Client: The target is CP4-6 prophage protein from Enterobacterales.

Target sequence: MKHIPSLLLAGALLLPLSAQAVPNLWSADSGQGVTEYRITNTEGSVFTVNCTGNPDEDNTLQHSVAVSPVNGQGVDSHFSTEAYIVVVIDDQQYGIPSSLGWRNADNAWFAFIEAIGSATQFDVYLNDRHVGAWEPRQKNVQKVLADIASCATTHRE

Starting minibinder: SEEELLEEFEEVLKELSKAKTESEADEKFREKLKKNPELHEALINSIFFRGKLYQFKKEFKRRRR

Consultant: All structures and outcomes here are computed predictions, and none has been confirmed by experiment.

Client: The first trial changes the binder's Gly51 to Gln. What happens?

Consultant: Predicted affinity rises. Gly51, in helix 4, only grazes target Gln32, whereas glutamine rests against target Gly31 and Gln32 and hydrogen-bonds to the Gly31 backbone. That added reach seems to outweigh a lost backbone hydrogen bond from binder Lys52 to target Gln32. This becomes the reference, the best design so far, on which the next trial builds.

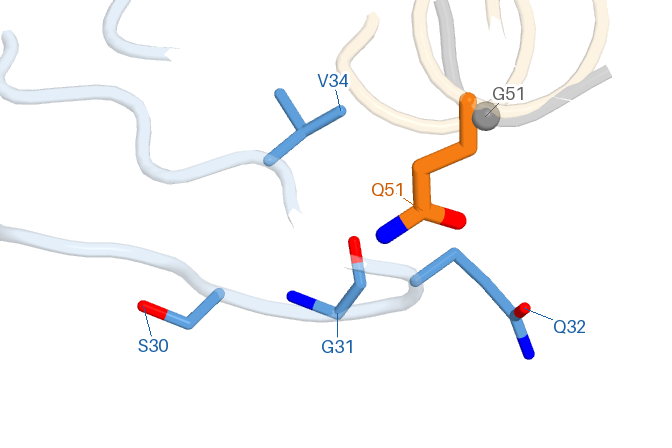
Gly51 to Gln, with the old residue gray, the new one orange and target Ser30, Gly31, Gln32 and Val34 blue. In every panel, a dashed line is a polar contact in that particular model; some don't hold up in repeat predictions, and the text doesn't count them.

Client: What about Leu53 to Pro?

Consultant: It is predicted to bind far more weakly. Leu53 lies against target Phe79, and the variant cannot be placed reliably on the target. Proline lacks a backbone amide hydrogen, so it probably disrupts helix 4 as well as that hydrophobic contact.

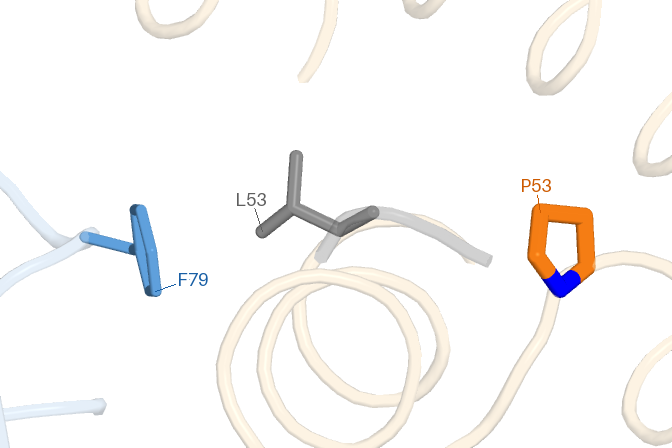
Leu53 to Pro, overlaid on the earlier pose beside target Phe79.

Client: And Arg30 to Met, in helix 2?

Consultant: Predicted affinity falls sharply. Arg30 hydrogen-bonds to the backbone of target His78 and leans on Phe79. With methionine, no trustworthy binding arrangement emerges, perhaps because its side chain cannot donate that bond.

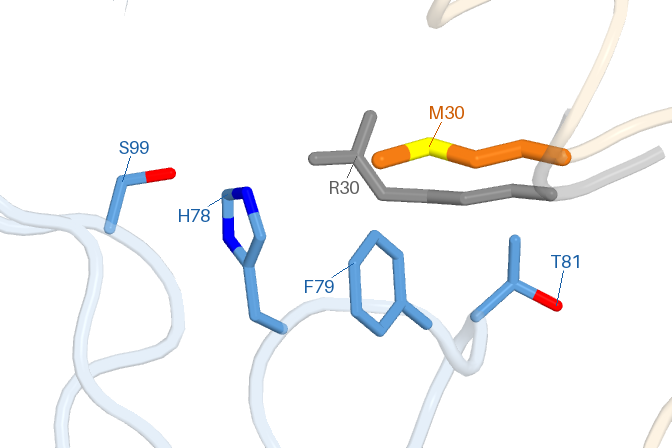
Arg30 to Met near target His78, Phe79 and Thr81.

Client: How does Ile44 to Glu fare?

Consultant: It underperforms badly in silico. Ile44, in helix 3, covers target Gly74 and Val75, while its backbone bonds to target Arg38. The variant's placement is uncertain, but burying a charge against this nonpolar patch is likely to be costly.

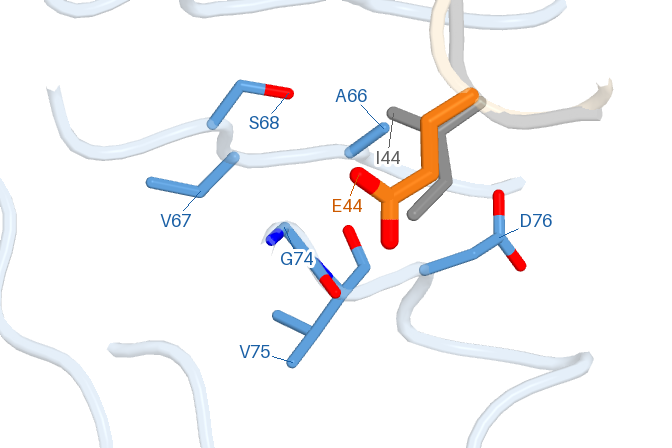
Ile44 to Glu, overlaid on the earlier pose near target Gly74, Val75 and Asp76.

Client: What does Lys61 to Arg do?

Consultant: This design is predicted to bind more tightly and becomes the reference. Both residues reach from helix 4 to hydrogen-bond with the backbone of target Pro55 and touch Glu57. Charge and contacts are preserved, so they don't explain the gain.

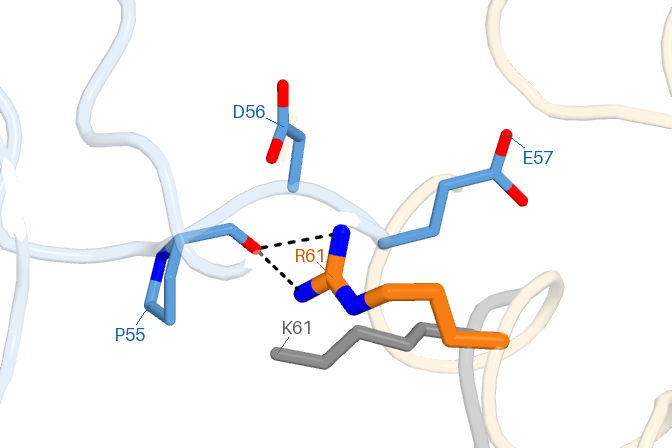
Lys61 to Arg beside target Pro55, Asp56 and Glu57.

Client: Back at position 44, what about Ile44 to Val?

Consultant: Predicted affinity falls. Valine, one carbon smaller, still meets target Gly74 and Val75, but the backbone bond to target Arg38 disappears. Binder His40 also trades packing against target Ser80 for a hydrogen bond to Gln73. Helix 3 may sit less snugly in this design.

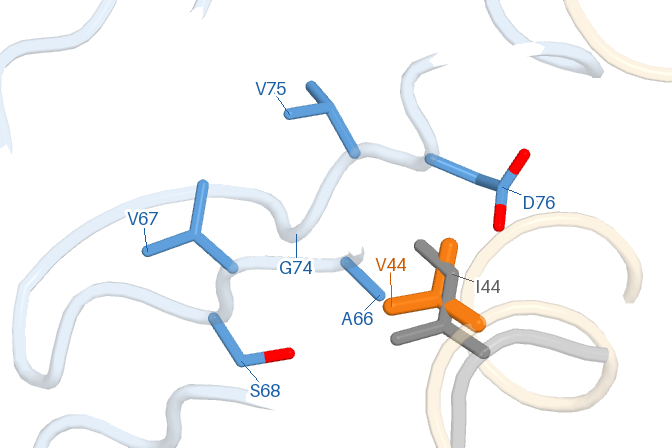
Ile44 to Val near target Ala66, Gly74 and Val75.

Client: And reverting Gln51 to Gly?

Consultant: The reversion is predicted to bind much more weakly. It gives up the bond to target Gly31 and most of the packing along Gly31, Gln32 and Val34. Binder Tyr54 also loses target Val34, Thr52 and Gln62, suggesting that glutamine helps seat helix 4 in this pose.

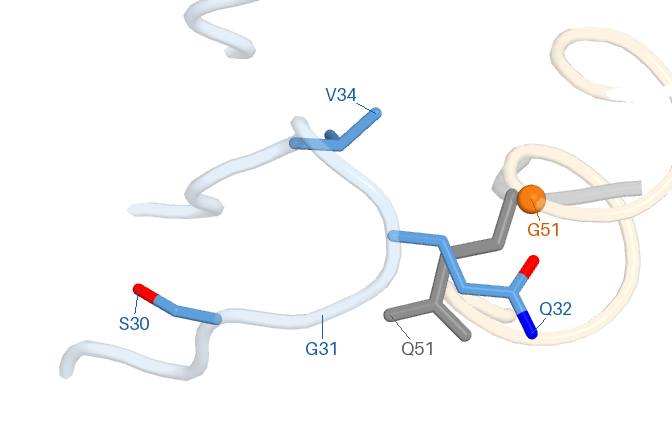
Gln51 to Gly beside target Gly31, Gln32 and Val34.

Client: The next trial combines Glu41 to Gln, Ile44 to Val, Ile47 to Leu and Lys57 to Leu. What is the result?

Consultant: The combination outperforms the reference in silico, and all four mutations carry forward. Where Glu41 made only glancing contact, Gln41 hydrogen-bonds to target Gln73 and the Gly74 backbone. Lys57 hardly reached target Phe79, while Leu57 finds nonpolar contact with target Thr60 and Leu61. Leu47 keeps target Asp29, Val34 and Glu36 but loses Ser30, and Val44 again loses the bond to target Arg38.

The binder also shifts: its Asp26 gains a bond to target Thr60 and its Arg30 one to target His78, while its Glu22 loses bonds to target Glu57. No single mutation can take the credit, and valine, unfavorable alone, may simply be carried along.

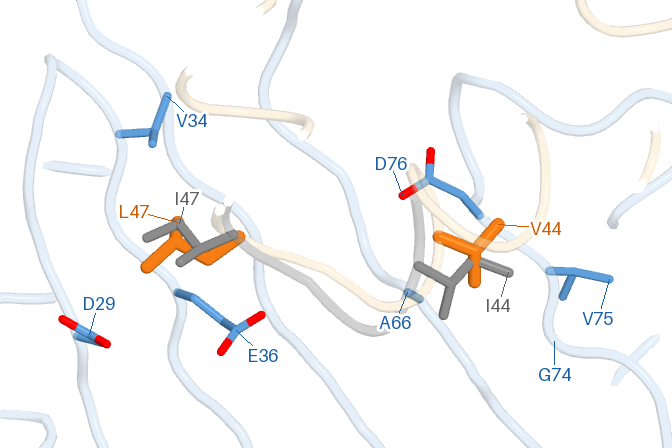
Ile47 to Leu and Ile44 to Val, with target Asp29, Val34, Glu36, Gly74 and Val75.

Client: What about Ala19 to Gly, Arg30 to Lys and Gln51 to Gly together?

Consultant: Predicted affinity falls steeply, and the complex has no dependable arrangement. Loop residue Ala19 has no lasting target contact in the reference, but Arg30 bonds to target Asn59 and His78, and Gln51 to target Gly31. Disturbing those bonds is a plausible cause, though the effects can't be separated.

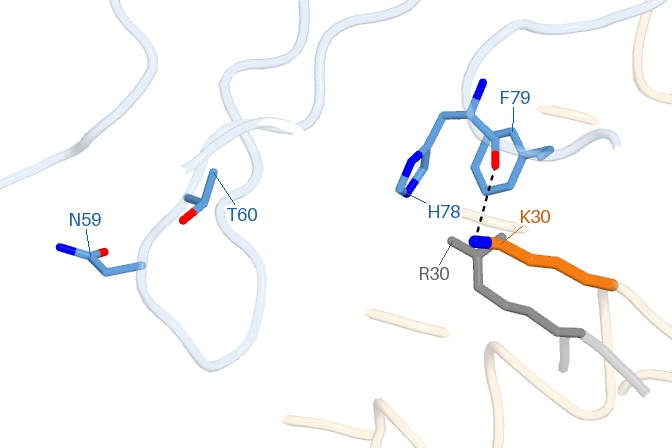
Arg30 to Lys near target Asn59, Thr60, His78 and Phe79.

Client: Suppose Arg30 to Lys and Gln51 to Gly come with Leu53 to Val and Lys58 to Glu?

Consultant: That set underperforms by a wide margin in silico. Lys30 touches target Phe79 without arginine's hydrogen bonds, Gly51 loses target Gly31, and the shorter Val53 keeps target Phe79 but misses Leu61. Position 58 has no stable contact either way. The pose moves, and binder Asp26 parts from target Thr60.

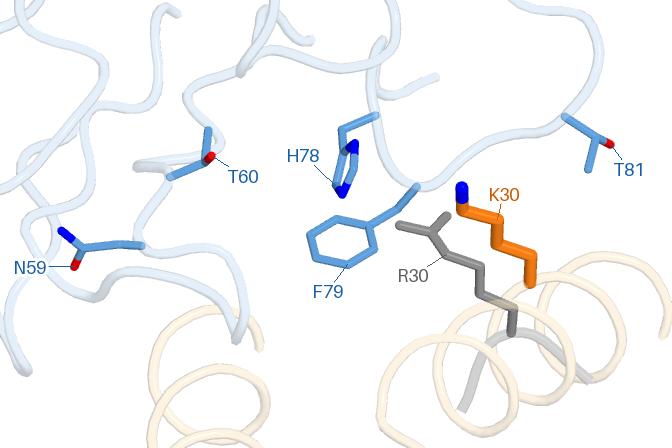
Arg30 to Lys with target Asn59, His78, Phe79 and Thr81.

Client: And Arg30 to Lys alone?

Consultant: Even alone, it is predicted to bind far more weakly. Lysine lies against target Phe79 and Thr81, but the bonds to target Asn59 and His78 vanish, as does binder Asp26's bond to target Thr60. Since methionine also fares poorly, the site appears to need arginine's branched hydrogen-bonding group, beyond length or charge.

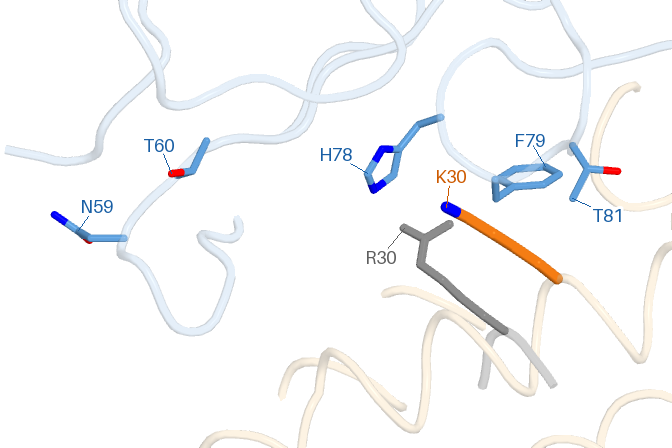
Arg30 to Lys among target Asn59, Thr60, His78, Phe79 and Thr81.

Client: What comes of Ser17 to Ala, Glu38 to Ala, Gln51 to Gly and Leu53 to Val?

Consultant: There is a large fall in predicted affinity. Positions 17 and 38 make no persistent target contact before or after. The smaller residues at 51 and 53 give up target Gly31, Val34 and Leu61, and binder Asp26 and Arg30 shed bonds to target Thr60 and His78, respectively. Thinning the face of helix 4 is the likelier cause.

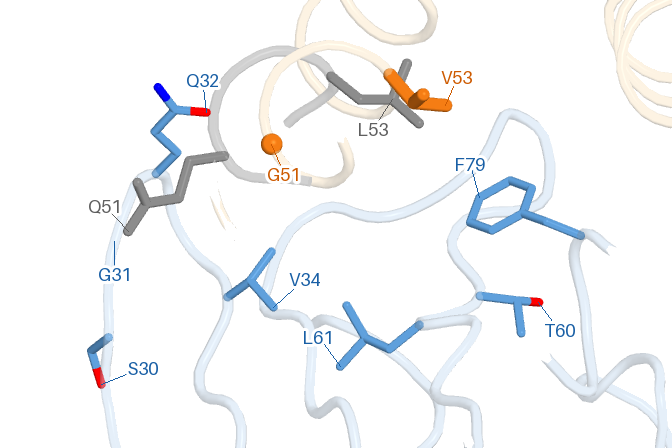
Gln51 to Gly and Leu53 to Val, with target Gly31, Gln32, Leu61 and Phe79.

Client: How about Asp26 to Lys, Gln51 to Gly and Gln55 to Glu?

Consultant: This variant is predicted to bind more tightly and becomes the reference. In helix 2, Lys26 exchanges aspartate's bond to target Thr60 for one to His78 and lies along Phe79. Glu55 hydrogen-bonds to target Gln32, which Gln55 only brushed. The binder repositions, restoring its Glu22 bonds to target Glu57, although its Arg30 gives up a bond to target His78. Gly51 again loses target Gly31, so the new arrangement apparently makes glutamine dispensable.

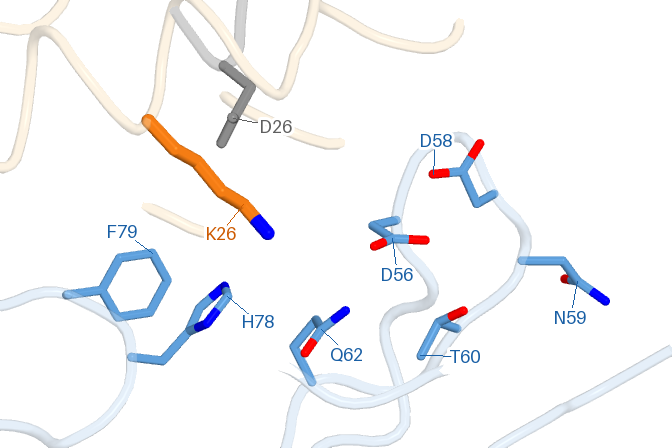
Asp26 to Lys near target Thr60, His78 and Phe79.

Client: What happens with Glu22 to Gly, Lys26 to His and Lys34 to Ser?

Consultant: They underperform heavily in silico. Glu22 nestles against target Asp56 and Glu57 and, despite their like charge, makes backbone-mediated hydrogen bonds with Glu57. Glycine loses these and may loosen helix 2. His26 reaches target Asn59 and the His78 backbone but leaves Phe79, while position 34 only skims target Thr81 either way. The pose changes too, so the blame can't be assigned to one mutation.

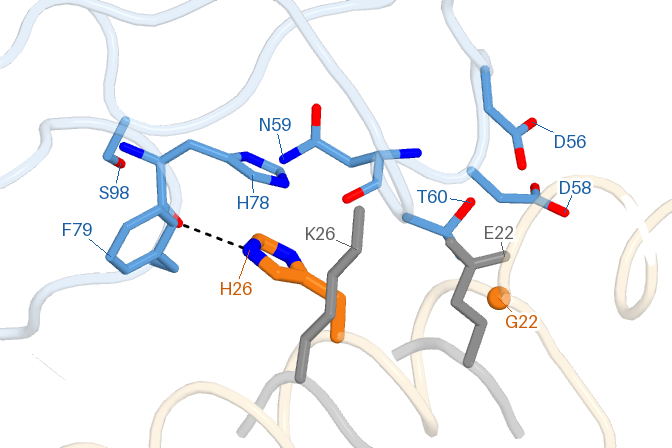
Lys26 to His and Glu22 to Gly, with target Asp56, Asn59, His78 and Phe79.

Client: And Glu55 to Ala?

Consultant: Predicted affinity is essentially unchanged, and the reference keeps Glu55. Alanine loses the hydrogen bond to target Gln32, while binder Lys34 gains a salt bridge to target Glu82. Either the lost bond matters little or the new one offsets it.

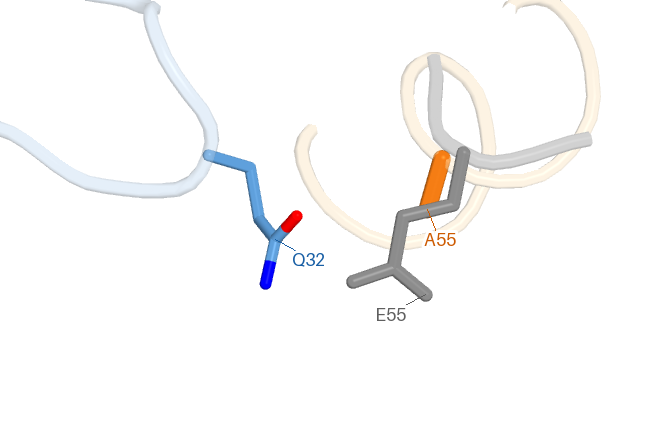
Glu55 to Ala beside target Gln32.

Client: What about Leu47 to Tyr, Arg50 to Tyr and Arg61 to Asn?

Consultant: That design is predicted to bind more weakly. Tyr47 bonds to the backbones of target Ser30 and Gly31 but leaves Asp29 and Val34. Tyr50 replaces a salt bridge to target Asp76 with hydrogen bonds to Asp76 and Asn50, and the short Asn61 loses the bond to target Pro55. The new bonds seemingly don't repay these losses along helix 4.

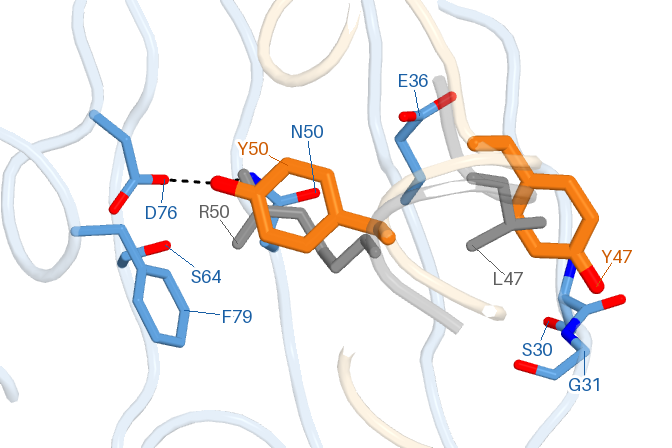
Leu47 to Tyr and Arg50 to Tyr, with target Ser30, Gly31, Asn50 and Asp76.

Client: Which design comes out best overall?

Consultant: The one from the thirteenth trial, which is predicted to bind far more tightly than the start, with a confidently modelled interface. It carries Lys26, Gln41, Val44, Leu47, Glu55, Leu57 and Arg61, with position 51 back to glycine.

Final sequence: SEEELLEEFEEVLKELSKAKTESEAKEKFREKLKKNPELHQALVNSLFFRGKLYEFLKEFRRRRR

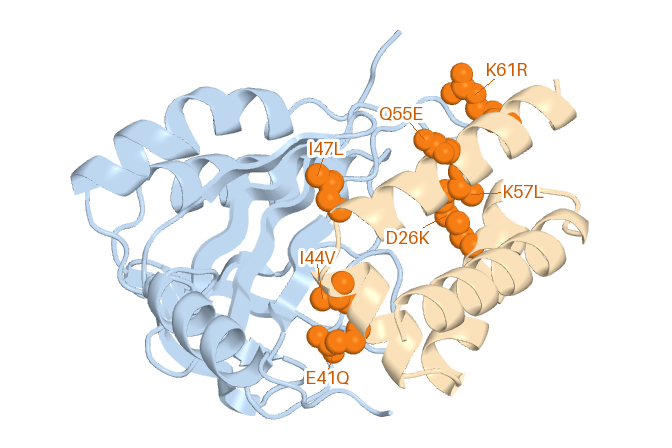
The final complex, with the target pale blue, the binder pale orange and side chains that differ from the start as orange spheres.

Client: So what does this target want from a binder?

Consultant: The predictions favor surrounding target Phe79 with hydrophobic and aromatic side chains, here binder Phe29, Leu43, Leu53 and Tyr54, and offering hydrogen-bond donors to target His78. Arginine at binder position 30 is the clearest preference, and arginine also beats lysine at 61, beside target Pro55 and Glu57. Position 44 suits a branched nonpolar residue over target Gly74 and Val75, with isoleucine ahead when compared directly.

Binder Glu22, Lys26, Gln41, Leu47 and Arg50 supply hydrogen bonds, packing and a salt bridge, though their support comes only from combined mutations. The value of Gln51 appears to depend on the pose, and position 55 tolerates alanine. The predictions disfavor proline at 53, a negative charge at 44, and methionine or lysine at 30.